# Designing a nanobody against a HicB family antitoxin

The target is a HicB family antitoxin from Actinomycetes, part of a toxin-antitoxin system, and the sequence used may cover only one domain.

Target sequence: MSKAVGTPRLADRFSYSVSYSTDDGSFVATVAEFPSLSWIAEERRAAEDGLVAVVEEVLLDMEHSGESVPQPFGERVFSGKFNLRLPTSLHRELALRAEREHQSLNTVVVSLLSRRT

The binder is a 125-residue nanobody, numbered sequentially along its chain rather than by an antibody scheme.

Starting sequence: QVQLVESGGGSVQAGGSLRLSCAASGRTFSKLIMAWFRQAPGKERENVAVILPRTGYPYYAESVKGRFTISRDNAKNTVYLQMNSLKPEDTAVYYCAAIELASLRFLGTDGVDYWGQGTQVTVSS

The target's site combines a helix carrying A53, V54, E57, V58 and D61 with a neighboring loop and strand around S38, W39 and I40. Every structure here is computed, and every binding outcome is inferred from those structures without any measurement. Each design makes substitutions in the running best and is compared with it.

## The binder's loops along the target helix

The first design combines L52Y and Y59W, and as a result much predicted affinity is lost. In the starting binder's CDR2, L52 rests against target A53, V54 and E57, while Y59 lies against target W39. The variant has no reliable modelled pose. Both replacements are larger, so crowding is plausible, but either could be responsible.

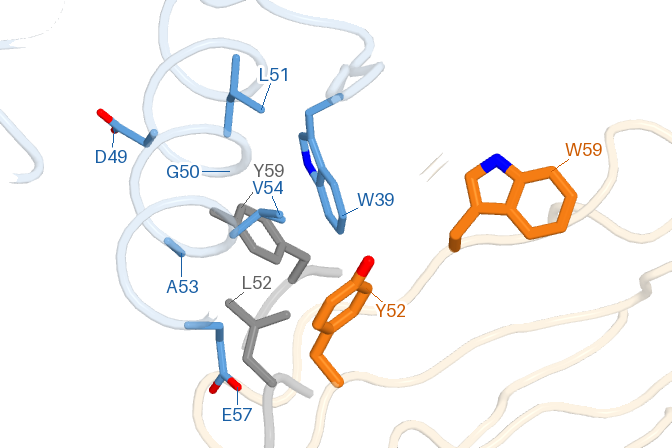
L52Y and Y59W near target W39, A53, V54 and E57, with old side chains in gray, new ones in orange and target residues in blue. Throughout, dashed lines are the polar contacts of just the one model drawn; the discussion ignores those that don't recur across predictions.

Predicted affinity for the L52V, T55K variant goes down sharply. Binder T55 normally hydrogen-bonds to target E57 through both its backbone and its side chain. Lysine might seem a natural partner for glutamate, but it cannot reproduce threonine's short reach, and valine at 52 may fall short of the helix. No dependable pose emerges to separate these possibilities.

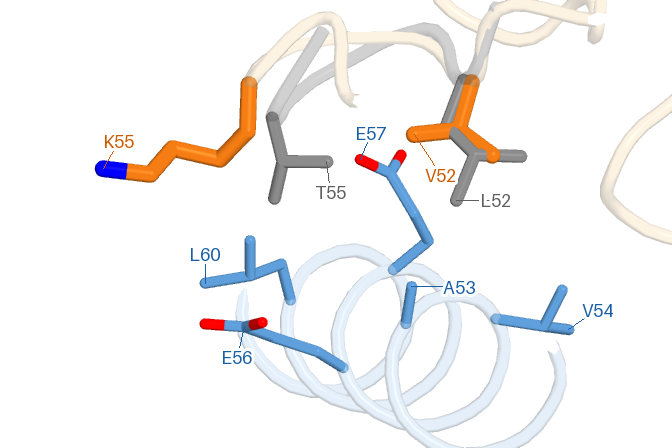
L52V and T55K, overlaid on the earlier design's pose, near target A53, V54 and E57.

Taken on its own, T55A appears to disfavor binding strongly in the prediction, and the binder can no longer be placed with confidence. Alanine keeps the backbone but removes the hydroxyl and a methyl group. This suggests that threonine's side-chain hydrogen bond and close fit to target E57 matter, which would also account for the lysine result.

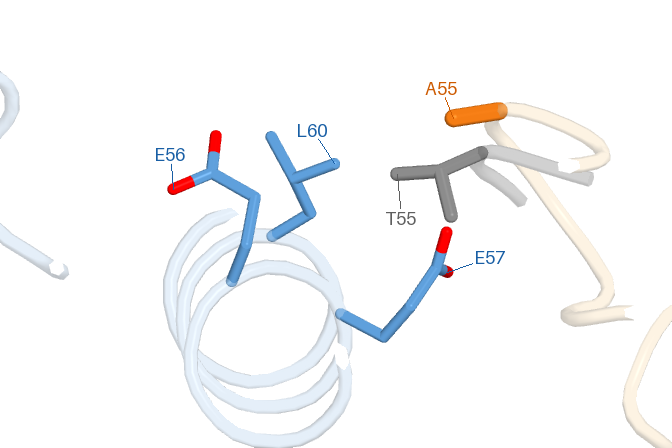
T55A near target E56, E57 and L60.

The L52H, L101F variant is dropped, as it is predicted to bind far worse. L101, in the binder's CDR3, lies along target E57, V58 and D61, on the same helix that L52 touches. Flat rings may fit this surface less well than branched leucines, though the pose is too uncertain to show how.

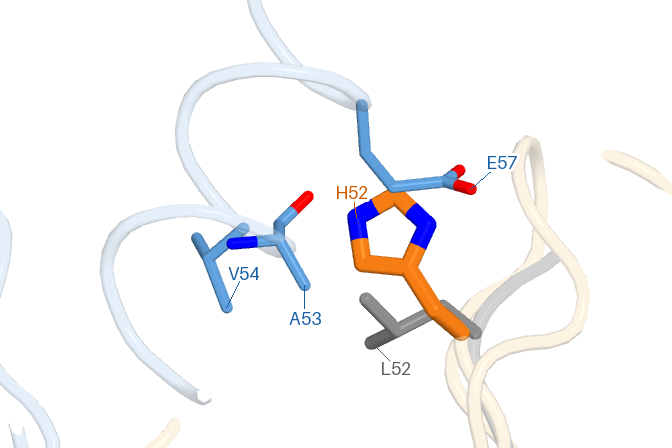
L52H, overlaid on the earlier design's pose, near target A53, V54 and E57.

As a result of L101Y and F106Y, predicted affinity is lost, though less severely. Tyrosine at 101 puts a bulky ring with a polar tip where leucine met the helix. Binder F106 only grazes target S38 and I40, which makes position 101 the likelier cause, but this pair also lacks a trustworthy pose.

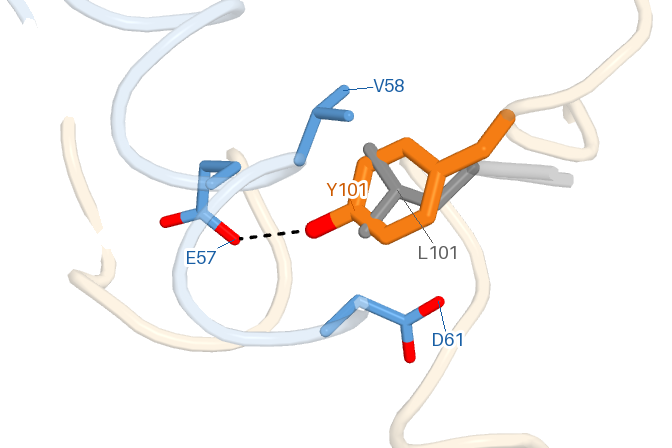
L101Y near target E57, V58 and D61.

Predicted affinity for the L52W, F106M variant falls steeply, with no settled pose. Tryptophan may be too large for leucine's place against target A53 and V54. Methionine alters only a marginal contact with the strand, although its contribution cannot be excluded.

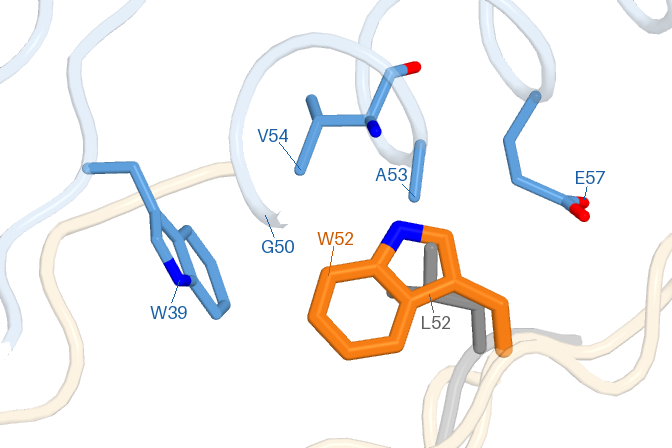
L52W near target W39, G50, A53, V54 and E57.

Taken together, L52N and P53K appear to disfavor predicted binding strongly, and the pose is again unresolved. Asparagine brings a polar group to a largely nonpolar patch. Lysine removes a proline that touches target E57 and may hold CDR2 in shape. Every replacement of binder L52 has come with a second substitution, so the case for leucine is consistent but indirect.

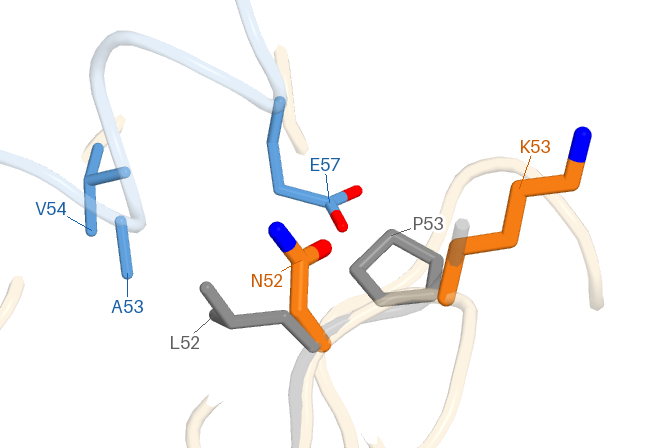
L52N and P53K, overlaid on the earlier design's pose, near target A53, V54 and E57.

## The flank of CDR2

The P58T variant is a keeper, predicted to bind better, and it becomes the running best. Neither residue at binder position 58 makes steady contact with the target, though nearby binder R54 now also leans against target E57. Releasing proline's backbone constraint may let the loop settle differently, but the contacts offer little explanation.

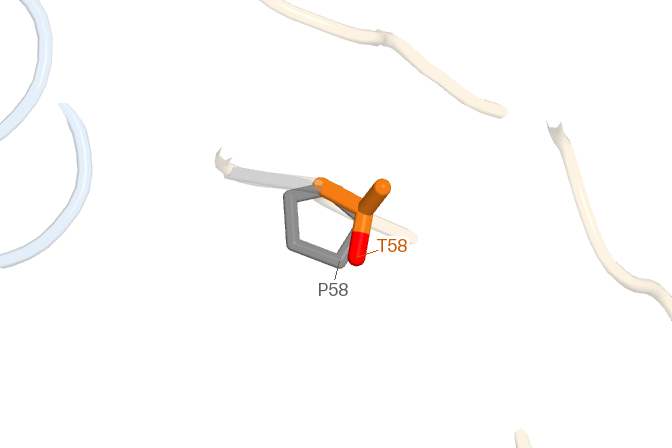
P58T, with no target residue close enough to be drawn.

## CDR3 between the helix and the strand

As a result of A102R and S103D, predicted affinity is gained, and both are carried forward. Neither original residue touches the target steadily. R102 now reaches across target V58 to form salt bridges with D61 and E67, while D103 has no steady partner.

Elsewhere, binder L104 gains a backbone-to-backbone hydrogen bond with target S38, and binder L104 and Y57 both meet W39. Binder R54 loses its recent packing against E57. The gain could come from charge pairing, a reseated loop or both.

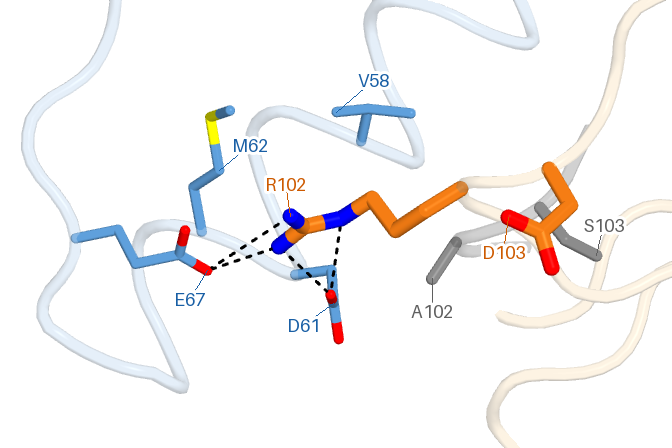
A102R and S103D near target V58, D61, M62 and E67.

Predicted affinity for the L101F variant goes down. Phenylalanine still touches target E57, V58 and D61, but binder K31 in CDR1 loses its salt bridge to D61, and binder Y57 leaves W39. The ring probably shifts how the binder sits, in keeping with the earlier designs that have aromatics at 101. Touching the same residues does not guarantee an equally good fit.

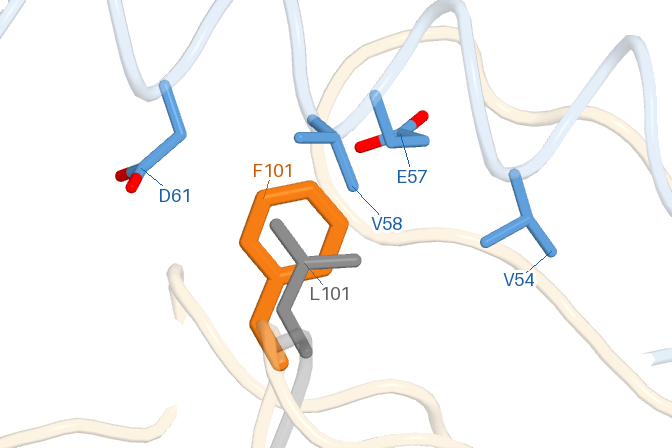
L101F near target V54, E57, V58 and D61.

Taken on its own, R102E appears roughly binding-neutral in the prediction, so arginine stays. Glutamate gives up the salt bridges to target D61 and E67 and makes no steady contact. Binder L104 loses its bond to S38 and trades W39 for L37, binder Y57 also leaves W39, and binder R105 settles against target V58 and M62. This rearrangement may compensate, and it cautions against crediting the earlier gain to the salt bridges alone.

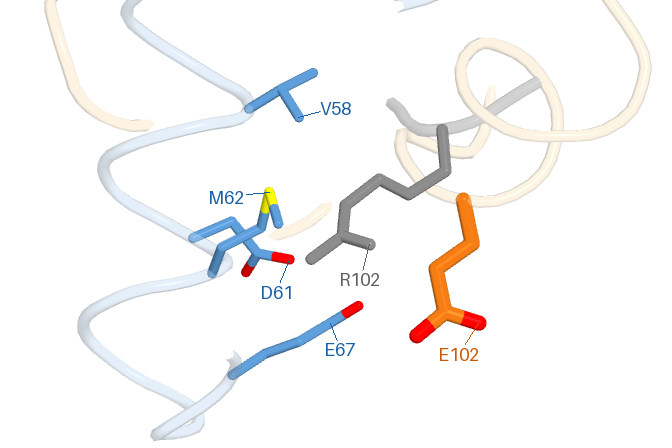
R102E near target V58, D61, M62 and E67.

The R105N variant brings no clear predicted gain or loss, and is not kept. Binder R105 has a backbone hydrogen bond with target S38, whereas asparagine only brushes S36 and S38. Binder Y57 again loses W39. Neither contact seems essential.

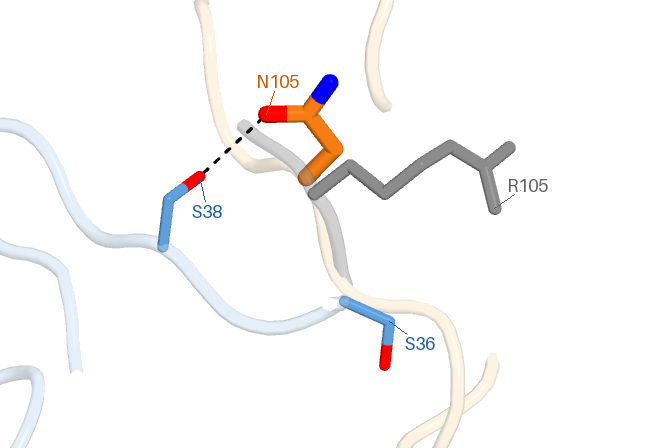
R105N near target S36 and S38.

## CDR3 along the target strand

As a result of F106V, predicted affinity is neither appreciably gained nor lost, and the running best is unchanged. Valine preserves phenylalanine's backbone hydrogen bond to target S38 and its contact with I40, although binder Y57 slips off W39. The aromatic ring appears dispensable here.

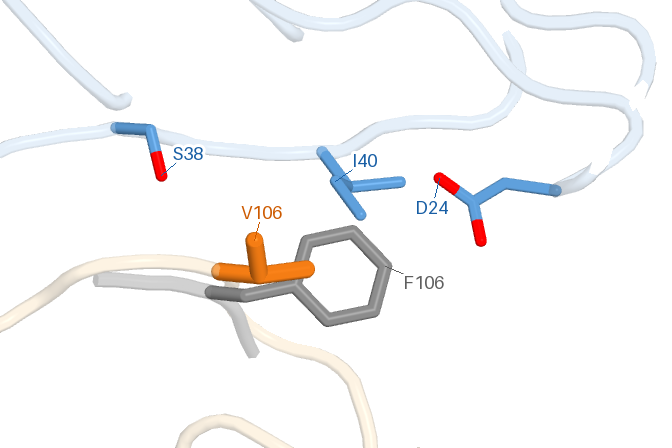
F106V near target D24, S38 and I40.

Predicted affinity for the L104A variant goes up, making it the running best. Alanine gives up leucine's contacts with target W39 and V54 but keeps the backbone-to-backbone hydrogen bond with S38. The binder's Y57 contact with W39 and its R105 bond to S38 also disappear.

Those losses do not explain a gain, but binder F106 now pairs its backbone with those of target S38 and I40, and lies against W39 as well as I40. A smaller side chain at 104 may let CDR3 draw closer to the strand.

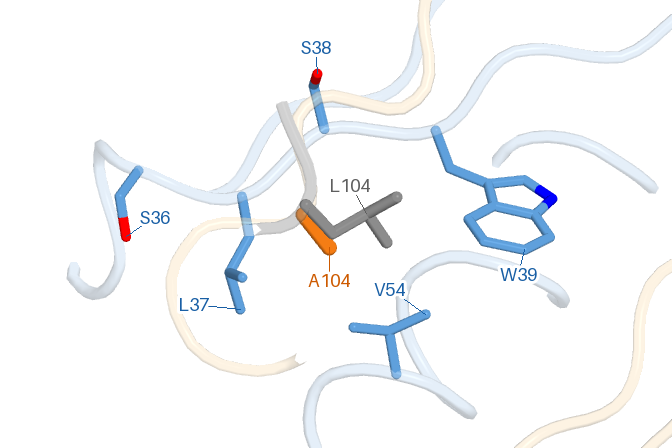
L104A near target L37, S38, W39 and V54.

Taken together, F106V and G108R appear to favor predicted binding, and both are kept. V106 retains the backbone pairing with target S38 and I40 and the contact with W39, but no longer packs against I40. Binder L107 now does, as does R108, which replaces a glycine that scarcely reached it. R108 also forms a salt bridge with target D24. Since F106V alone was neutral, arginine is the likelier source of the gain, though that comparison predates L104A.

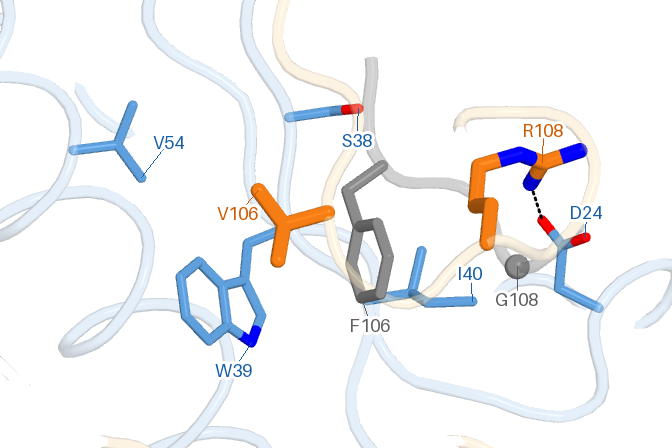
F106V and G108R near target D24, S38, W39 and I40.

## What this target wants from a binder

The overall best design carries P58T, A102R, S103D, L104A, F106V and G108R. It has a confidently modelled interface and is predicted to bind far better than the starting nanobody.

Final sequence: QVQLVESGGGSVQAGGSLRLSCAASGRTFSKLIMAWFRQAPGKERENVAVILPRTGYTYYAESVKGRFTISRDNAKNTVYLQMNSLKPEDTAVYYCAAIELRDARVLRTDGVDYWGQGTQVTVSS

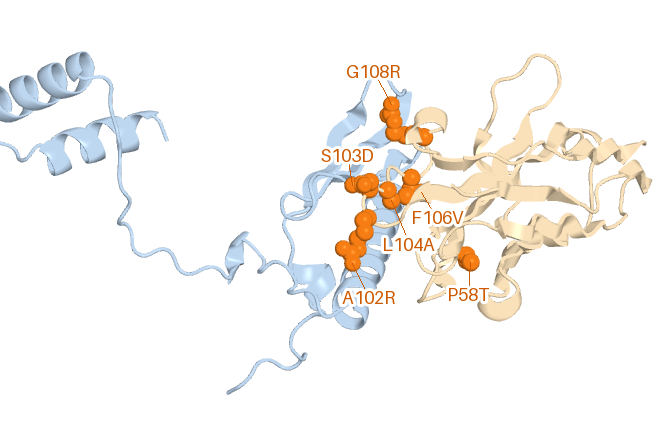
The whole final complex, with the target in pale blue, the binder in pale orange and side chains that differ from the start as orange spheres.

On the target helix, the predictions favor keeping the original close fit around E57. That means threonine at binder position 55 for hydrogen bonding, leucine at 101 and, on less direct evidence, leucine at 52. Binder K31, R54 and R102 supply positive charge to target D61, with R102 also reaching E67, although that arginine is replaceable. Away from the contact surface, threonine is favored over proline at binder position 58.

Along the target strand, they favor a CDR3 whose backbone pairs with S38 and I40. The preferred arrangement has a small residue at binder position 104, nonpolar residues at 106 and 107 against target W39 and I40, and arginine at 108 facing target D24. Binder D103 hydrogen-bonds to target S36 in the final model, but its contribution is never isolated.

The predictions argue against removing the hydroxyl at binder position 55, putting aromatic rings at 101 and, more tentatively, changing the size or polarity of L52. Extra bulk does not reliably help against this target, and leaving room for the backbones to meet can matter more than keeping a side-chain contact.